Biochemist: The target is an AMP-binding enzyme C-terminal domain-containing protein from Bdelloidea: MIIRGGVNIYPIEIENVIIEHPSVAEAQIFSIPDERYGEEVCAWIKLKPNAPKCEPNDITQFLTDKIAFFKIPKHIRIVDKFIMTPTGKVQKFKLSEAMVHELKERGDSKK

The starting antibody Fv is: VH: QVQLVQSGAEVKKPGASVKVSCKAFGYTFTKYSIHWVRQAPGQGLEWVGWIYPKFAWKNYAQKFQGRVTMTRDTSISTAYMELSRLRSDDTAVYYCARIDNKIRALDIWGQGTMVTVSS VL: DIQMTQSPSSVSASVGDRVTIACRASESILLELNWYQQRPGKAPQLLIYAADRLQSGVPSRFSGSGSGTDFTLTINSLQPEDFATYYCQQEWNMPLTFGGGTKLEIK

This is the structural model for those sequences.
């Protein structure tokens, strides 16, 4: 559960909608710290093999008429692999750390 | 320079259709959704709908459902809004505007297209 | 749909005055509010996004504040070019909705 400005956002709700996109194999919704909201919604997206080229904005626009705007992930990354435990479970806190690092390198955290 | 340039003013009779164009310059057209907003003379702003040019995904305000069609031609970076079965209360300036996904705001607006519907 | 209510509908003021314009949402929209300026005969222009963030190139005499349902646009020390109509707009959910506008006129 993500708490964004005191509003509960459930990653599974967003994940279930994103996987309906024909190019998406798997989606991981998680949060990062945010100065204004406390938490902000992020997505890492793994594409199907041989999927047509898909950019982060394509995911945003796919969601635009399917979920409320405030639930749409602010930060989206298309990835080859998720960070997993030795048993094959996704470690969402490691995705969060990686996303924070990437945003600092892009300068997006200053917006 | 990033800008949206719209087609010229139109005068139509009730029952006709109008198709307004919106050509994008200075940015990658397929990466930004285009919203259409209208303004009747002396009135406020009214959202008509949106289109995502890459895949032609679109949604219309309920008021216009069944009368509006939004399309695009990605080869010439142009969005279109067609409004059918025109009536006198469709007289308005029609704007296209780009949404900036980083700030979630309409950051670039076309100059507007006056559509006048008169008998 | 989220209804946006602006007040006042018009205001008369002089160059150098401080003016405030109110916008109220029919339900909480947190900070997802934008302000646009429309000069006579011109298209709207983005002024403020995310309640209080100035768009690039907007003079610092403009400021936004508020959260939840109640928002304010403030113009400090009005200039001749500030006489325009101002619209708030919510970015919380579809459909996009605008306030009815506030016309700022020269006294």
């Amino acid at each position: 559960m993500i708490i964004r400005g005191g509003v509960n956002i459930y990653p599974i709700e967003i994940e279930n909608v994103i996987i309906e996109h024909p190019s998406v194999a798997e989606a991981q919704i998680f949060s990062i710290p945010d100065e204004r909201y406390g938490e902000e919604v992020c997505a890492w997206i793994k594409l199907k093999p041989n999927a047509p080229k898909c950019e982060p904005n394509d995911i945003t626009q796919f969601l635009t008429d399917k979920i409320a705007f405030f639930k749409i992930p602010k930060h989206i990354r298309i990835v080859d692999k998720f960070i997993m435990t030795p048993t094959g479970k996704v470690q969402k806190f490691k995705l969060s750390e990686a996303m924070v690092h990437e945003l600092k390198e892009r300068g997006d955290s200053k917006k | 320079q990033v800008q949206l340039v719209q087609s010229g003013a139109e005068v139509k009779k009730p029952g006709a259709s109008v198709k307004v164009s919106c050509k994008a310059f200075g940015y990658t057209f397929t990466k930004y959704s285009i919203h259409w907003v209208r303004q009747a003379p002396g009135q406020g702003l009214e959202w008509v709908g949106w289109i995502y040019p890459k895949f032609a995904w679109k949604n219309y305000a309920q008021k216009f459902q069944g009368r509006v069609t939004m399309t695009r031609d990605t080869s010439i970076s142009t969005a279109y809004m067609e409004l059918s079965r025109l009536r006198s209360d469709d007289t308005a300036v029609y704007y296209c505007a780009r949404i900036d996904n980083k700030i979630r705001a309409l950051d670039i607006w076309g100059q507007g297209t006056m559509v006048t519907v008169s008998s | 749909d989220i209804q946006m209510t602006q007040s006042p509908s018009s205001v008369s003021a002089s160059v150098g005055d401080r003016v405030t314009i109110a916008c109220r949402a029919s339900e909480s929209i947190l900070l997802e509010l934008n302000w646009y300026q429309q000069r006579p005969g011109k298209a709207p222009q983005l002024l403020i996004y995310a309640a209080d963030r100035l768009q690039s190139g907007v003079p610092s005499r403009f400021s936004g504040s508020g959260s939840g349902t109640d928002f304010t646009l403030t113009i400090n020390s009005l200039q001749p070019e500030d006489f325009a109509t101002y619209y708030c707009q919510q970015e919380w959910n579809m459909p996009l909705t605008f306030g009815g506008g506030t016309k700022l006129e020269i006294k």

Structural biologist: All structures and binding outcomes here are computer predictions, not measurements.

Biochemist: Numbering sequentially along each chain, with H: for heavy, L: for light and no prefix for the target, round one makes H:K31N, H:W57I, L:A50Y and L:W92I. What happens?

Structural biologist: It comes out far behind in the prediction. Originally, the backbones of H:K31, L:A50 and L:W92 hydrogen-bond to the target, while H:W57 rests against Q61 and F62, and L:W92 against F70. Losing both large rings may hurt, but the variant cannot be placed reliably, and no edit is isolated.

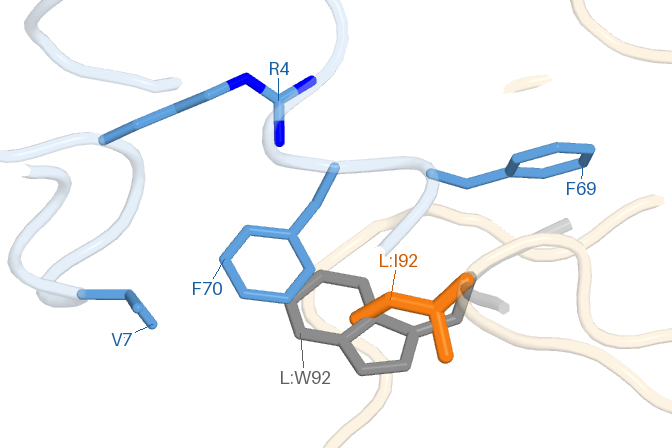
L:W92I near R4, V7, F69 and F70, with the old side chain gray, the new one orange and target residues blue. The close-ups each come from a single predicted structure, whose polar contacts are dashed; the text counts only contacts that most of the models share.

Biochemist: What about L:M94R, in CDR-L3?

Structural biologist: It is predicted to bind worse. Methionine lies against T64, D65 and F69. A charged replacement might fit this arrangement poorly, though there is no dependable structure to check.

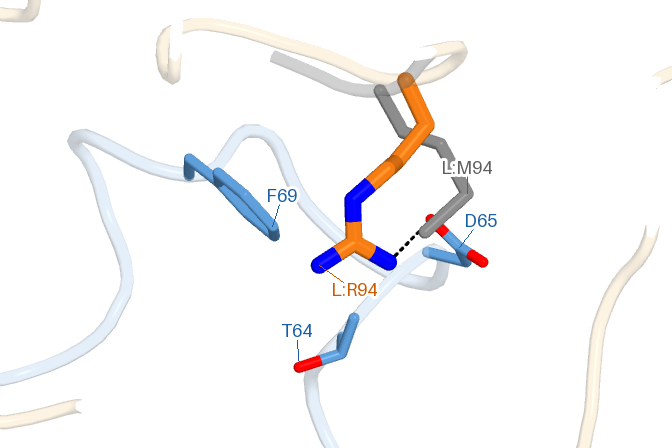
L:M94R beside T64, D65 and F69.

Biochemist: And H:K31H, H:W57F, H:R104Q and L:D52M together?

Structural biologist: The modelled interface deteriorates sharply. Methionine cannot keep L:D52's salt bridge to R36, and glutamine may not reach the F69 and I72 backbone as H:R104 does. With the new contacts uncertain, any of the edits could be responsible.

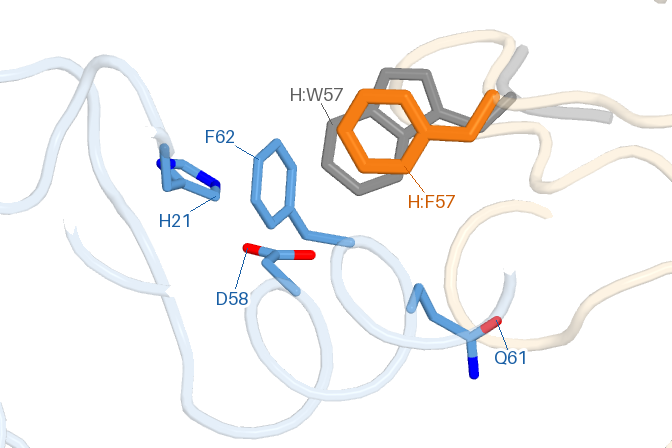
H:W57F with H21, D58, Q61 and F62.

Biochemist: How does L:W92F fare?

Structural biologist: It is predicted to diminish binding. This CDR-L3 tryptophan covers F70 and pairs its backbone with those of F69 and F70. The variant's position is unresolved, but a smaller ring may support that pairing less well.

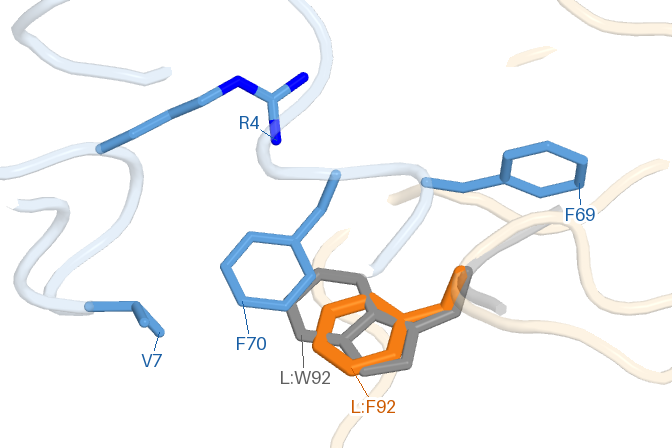
L:W92F near R4, V7, F69 and F70.

Biochemist: And L:W92Y?

Structural biologist: That design is predicted to bind much more weakly, and its placement is unreliable too. Tyrosine offers a ring and a hydrogen-bond donor, yet apparently cannot substitute for the broad indole against F70.

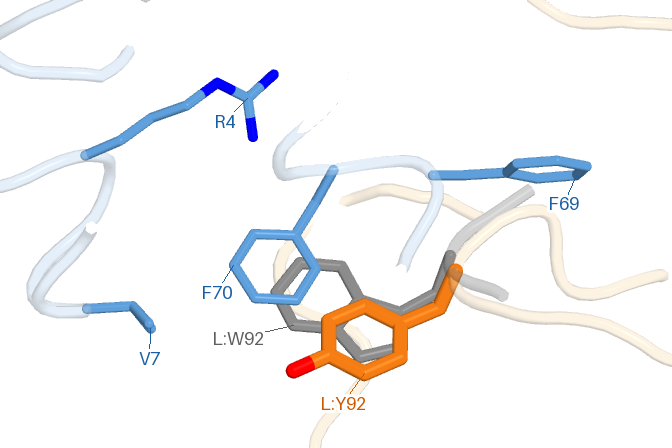
L:W92Y near R4, V7, F69 and F70.

Biochemist: What does H:S33H do in CDR-H1?

Structural biologist: It falls far behind in the prediction. The small serine hydrogen-bonds to Q61. Histidine's rigid, polar ring may be awkward there, although no trustworthy structure shows this.

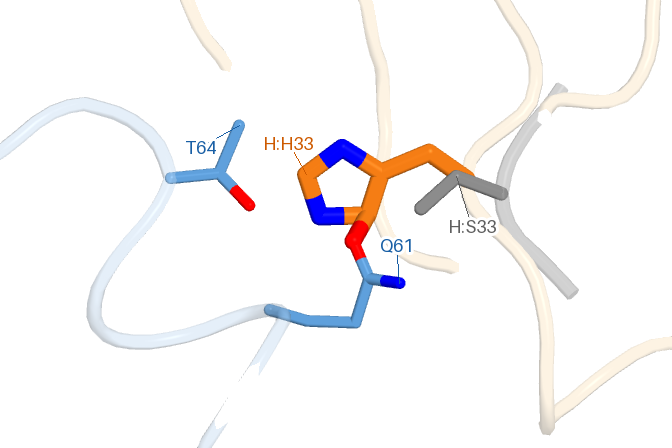
H:S33H beside Q61 and T64.

Biochemist: Round seven combines H:W57K, H:I103L, L:R53K and L:M94R. What follows?

Structural biologist: Predicted binding is about level, so the starting design remains the running best. H:K57 keeps contact with Q61 and F62 and adds a salt bridge to D65, but approaches the positive K66. L:K53 stops packing against R36 while staying near its like charge, and H:L103, like the isoleucine, makes no lasting contact. L:R94 retains only F69, which loses its contacts with L:L96 and the L:W92 backbone. Gains and losses may cancel.

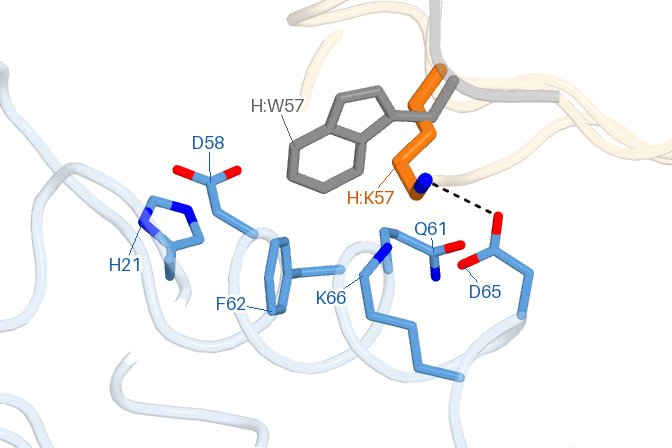
H:W57K with Q61, F62, D65 and K66.

Biochemist: What about H:Y52V, H:K54H, H:W57H and L:W92V?

Structural biologist: Together they are predicted to diminish binding greatly. In CDR-H2, H:Y52 hydrogen-bonds to N57 and D58, and H:K54 pairs with D58's charge. Valine lacks the hydroxyl, histidine is mostly neutral, and both edited tryptophans shrink. Any of these might matter, as the new arrangement is uncertain.

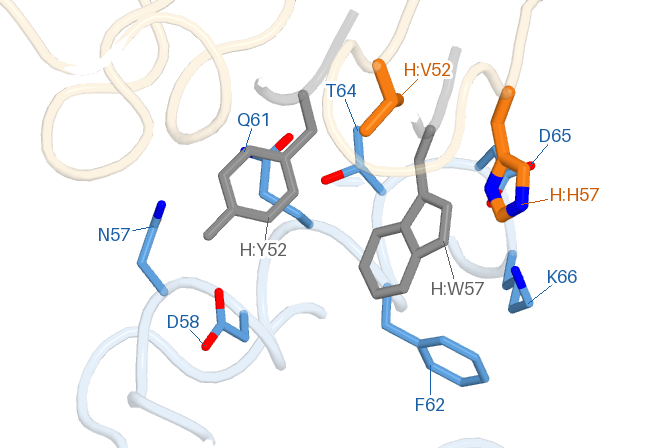
H:Y52V and H:W57H near N57, D58, Q61 and F62.

Biochemist: And H:I99L, in CDR-H3?

Structural biologist: It comes out ahead in the prediction and becomes the running best. Neither side chain steadily touches the target. Elsewhere, the hydrogen bonds from H:S33 to Q61 and H:N101 to N57 disappear, as does H:Y52's packing against D58, so the contacts don't explain the gain.

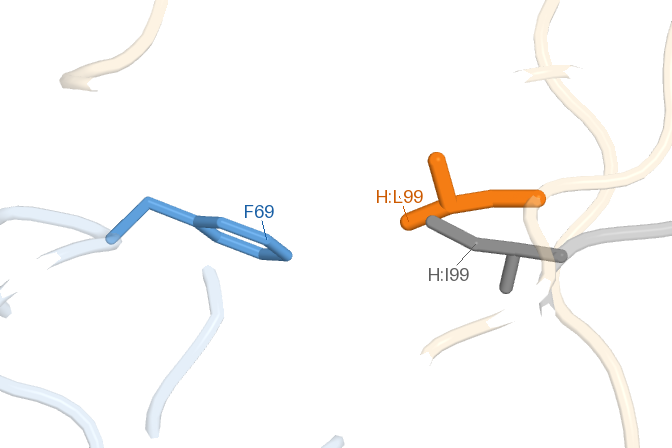
H:I99L shown with F69.

Biochemist: How does L:M94R do on that background?

Structural biologist: It is predicted to bind far worse. The position trades T64 for F69, and neighbouring L:N93 leaves A68. H:Y52 and H:N101 recover their lost contacts, apparently without making up for the change in CDR-L3.

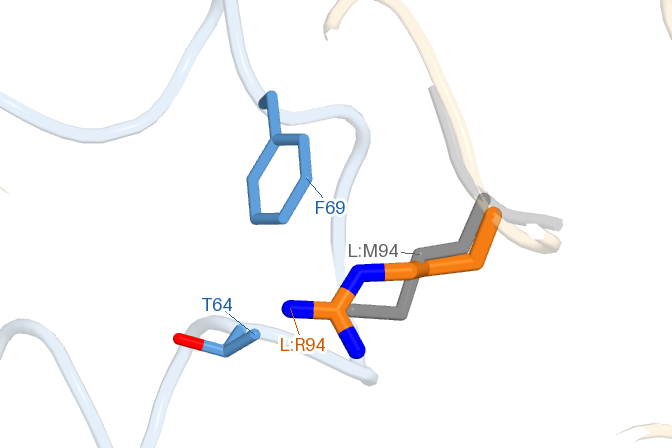
L:M94R beside T64 and F69.

Biochemist: What comes of H:W57Y?

Structural biologist: The modelled interface improves, and the edit joins H:I99L in the running best. Tyrosine lies against Q61 and F62 just as tryptophan does. A smaller, more polar ring may suit that helix surface, but the unchanged contacts leave the reason open.

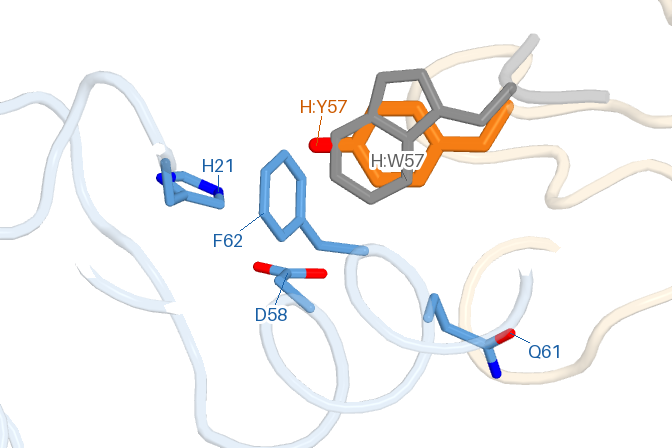
H:W57Y with H21, D58, Q61 and F62.

Biochemist: And L:W92F in this design?

Structural biologist: It is predicted to bind more weakly. Phenylalanine preserves the backbone bond to F69 and the contact with F70, but L:L30 loses G5. The larger ring may help position the neighbouring CDR-L1.

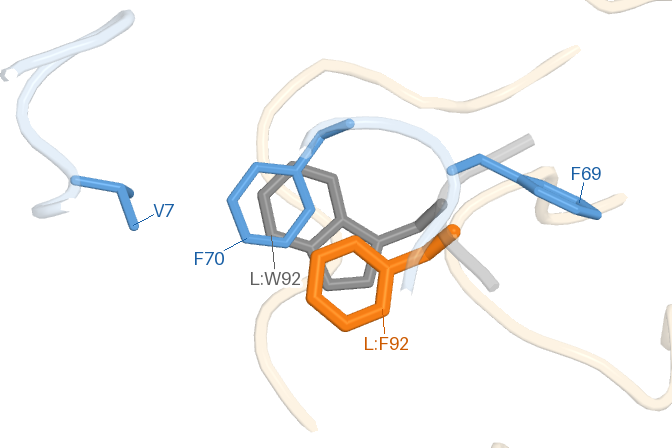
L:W92F near V7, F69 and F70.

Biochemist: What does L:M94R do with H:Y57 present?

Structural biologist: It lands far behind in the prediction. Arginine forms a salt bridge with D65 but gives up T64 and F69, while L:N93 loses A68 and L:L96 loses F69. The charge pair and added heavy-chain hydrogen bonds seem a poor exchange for that packing.

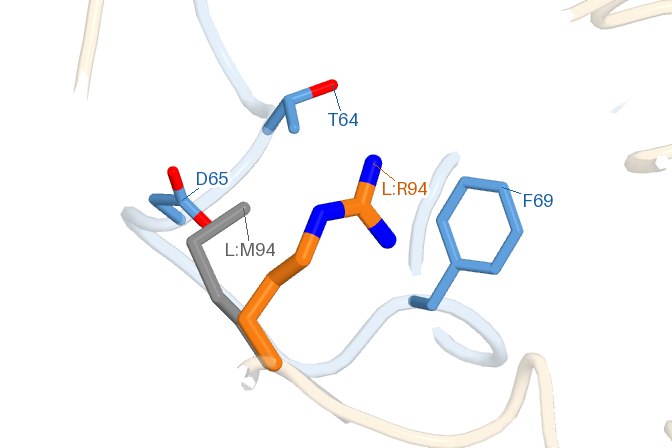
L:M94R beside T64, D65 and F69.

Biochemist: And L:M94A?

Structural biologist: Predicted binding is essentially unchanged, and the running best keeps methionine. Alanine loses T64 and D65 but still touches F69, with other contacts intact. A long side chain therefore looks dispensable here.

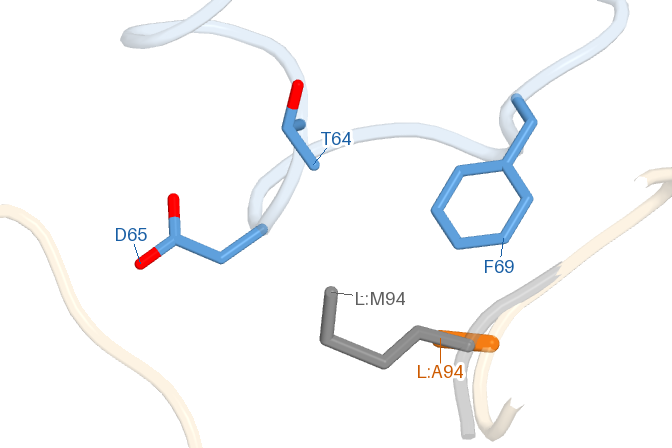
L:M94A beside T64, D65 and F69.

Biochemist: What happens with H:S33L, H:F55L, L:E32S and L:M94R?

Structural biologist: The combination is predicted to bind more tightly and becomes the running best. H:L33 nestles against Q61, which serine by now only grazes, and H:N101 gains a hydrogen bond to Q61 while leaving T60. H:L55 keeps phenylalanine's contact with D58. L:S32 gives up glutamate's salt bridge to R4 and hydrogen bond to Y37, while L:W92 gains V7.

L:R94 leaves T64, runs along D65, K66, I67 and F69, and hydrogen-bonds to the backbone of D65 and K66. That uses both its hydrocarbon stem and its polar tip. The accompanying edits may permit this fit, but none can be credited individually.

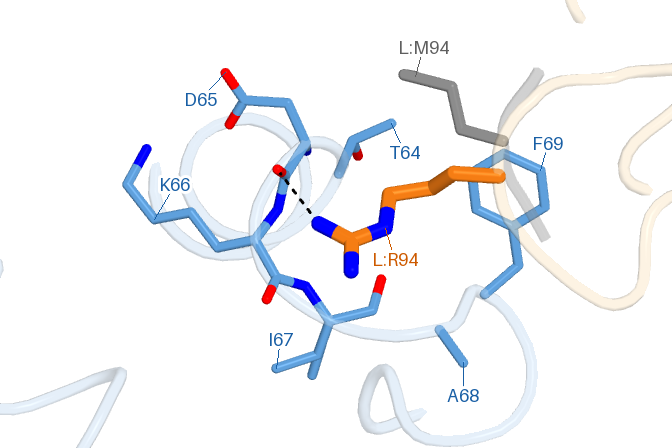
L:M94R with T64, D65, K66, I67, A68 and F69.

Biochemist: And L:N93W?

Structural biologist: The modelled interface deteriorates greatly. Tryptophan touches A68 as asparagine does, while L:R94 switches a backbone hydrogen bond from K66 to I67. The bulk may disturb the loop, though that shift hardly explains so large a loss.

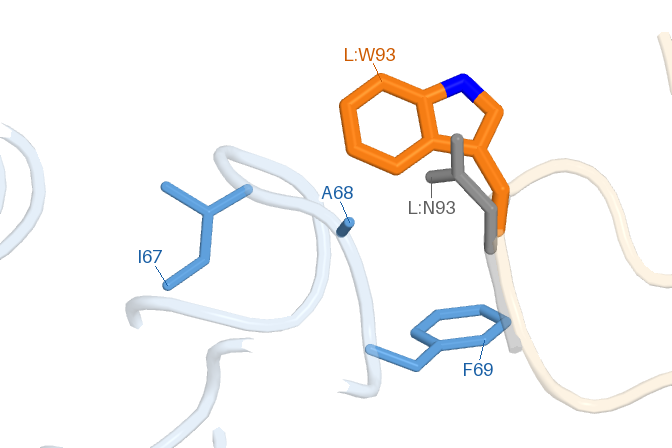
L:N93W near I67, A68 and F69.

Biochemist: Which design is best overall?

Structural biologist: The one from round fifteen, carrying H:S33L, H:F55L, H:W57Y, H:I99L, L:E32S and L:M94R. It is predicted to bind far better than the start: VH: QVQLVQSGAEVKKPGASVKVSCKAFGYTFTKYLIHWVRQAPGQGLEWVGWIYPKLAYKNYAQKFQGRVTMTRDTSISTAYMELSRLRSDDTAVYYCARLDNKIRALDIWGQGTMVTVSS VL: DIQMTQSPSSVSASVGDRVTIACRASESILLSLNWYQQRPGKAPQLLIYAADRLQSGVPSRFSGSGSGTDFTLTINSLQPEDFATYYCQQEWNRPLTFGGGTKLEIK

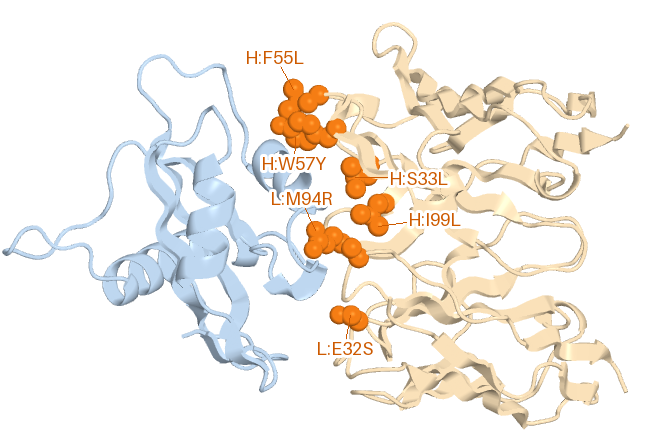
The whole final complex, with the target pale blue, the binder pale orange and side chains that differ from the start as orange spheres.

Biochemist: So what does this target want from a binder?

Structural biologist: Along the target's stretch from N57 to D65, the predictions favor aromatic packing mixed with polar partners: H:W50, hydrogen-bonding H:Y52, positive H:K54 facing E55 and D58, and tyrosine over tryptophan at H:57. They also prefer leucine at H:99, without steady contact, and accept it at H:33 and H:55 in combination.

On the light chain, the favored design sets L:W92 against V7 and F70, L:L96 against F69, and L:L30 and L:L31 against Y37, with acidic L:D52 opposite R36. The predictions argue against smaller rings at L:92, tryptophan at L:93 and histidine at H:33. At L:94, methionine or alanine serves, whereas arginine falls behind whenever introduced alone. It comes out ahead only in the combination where it reaches the target's backbone while keeping F69 covered.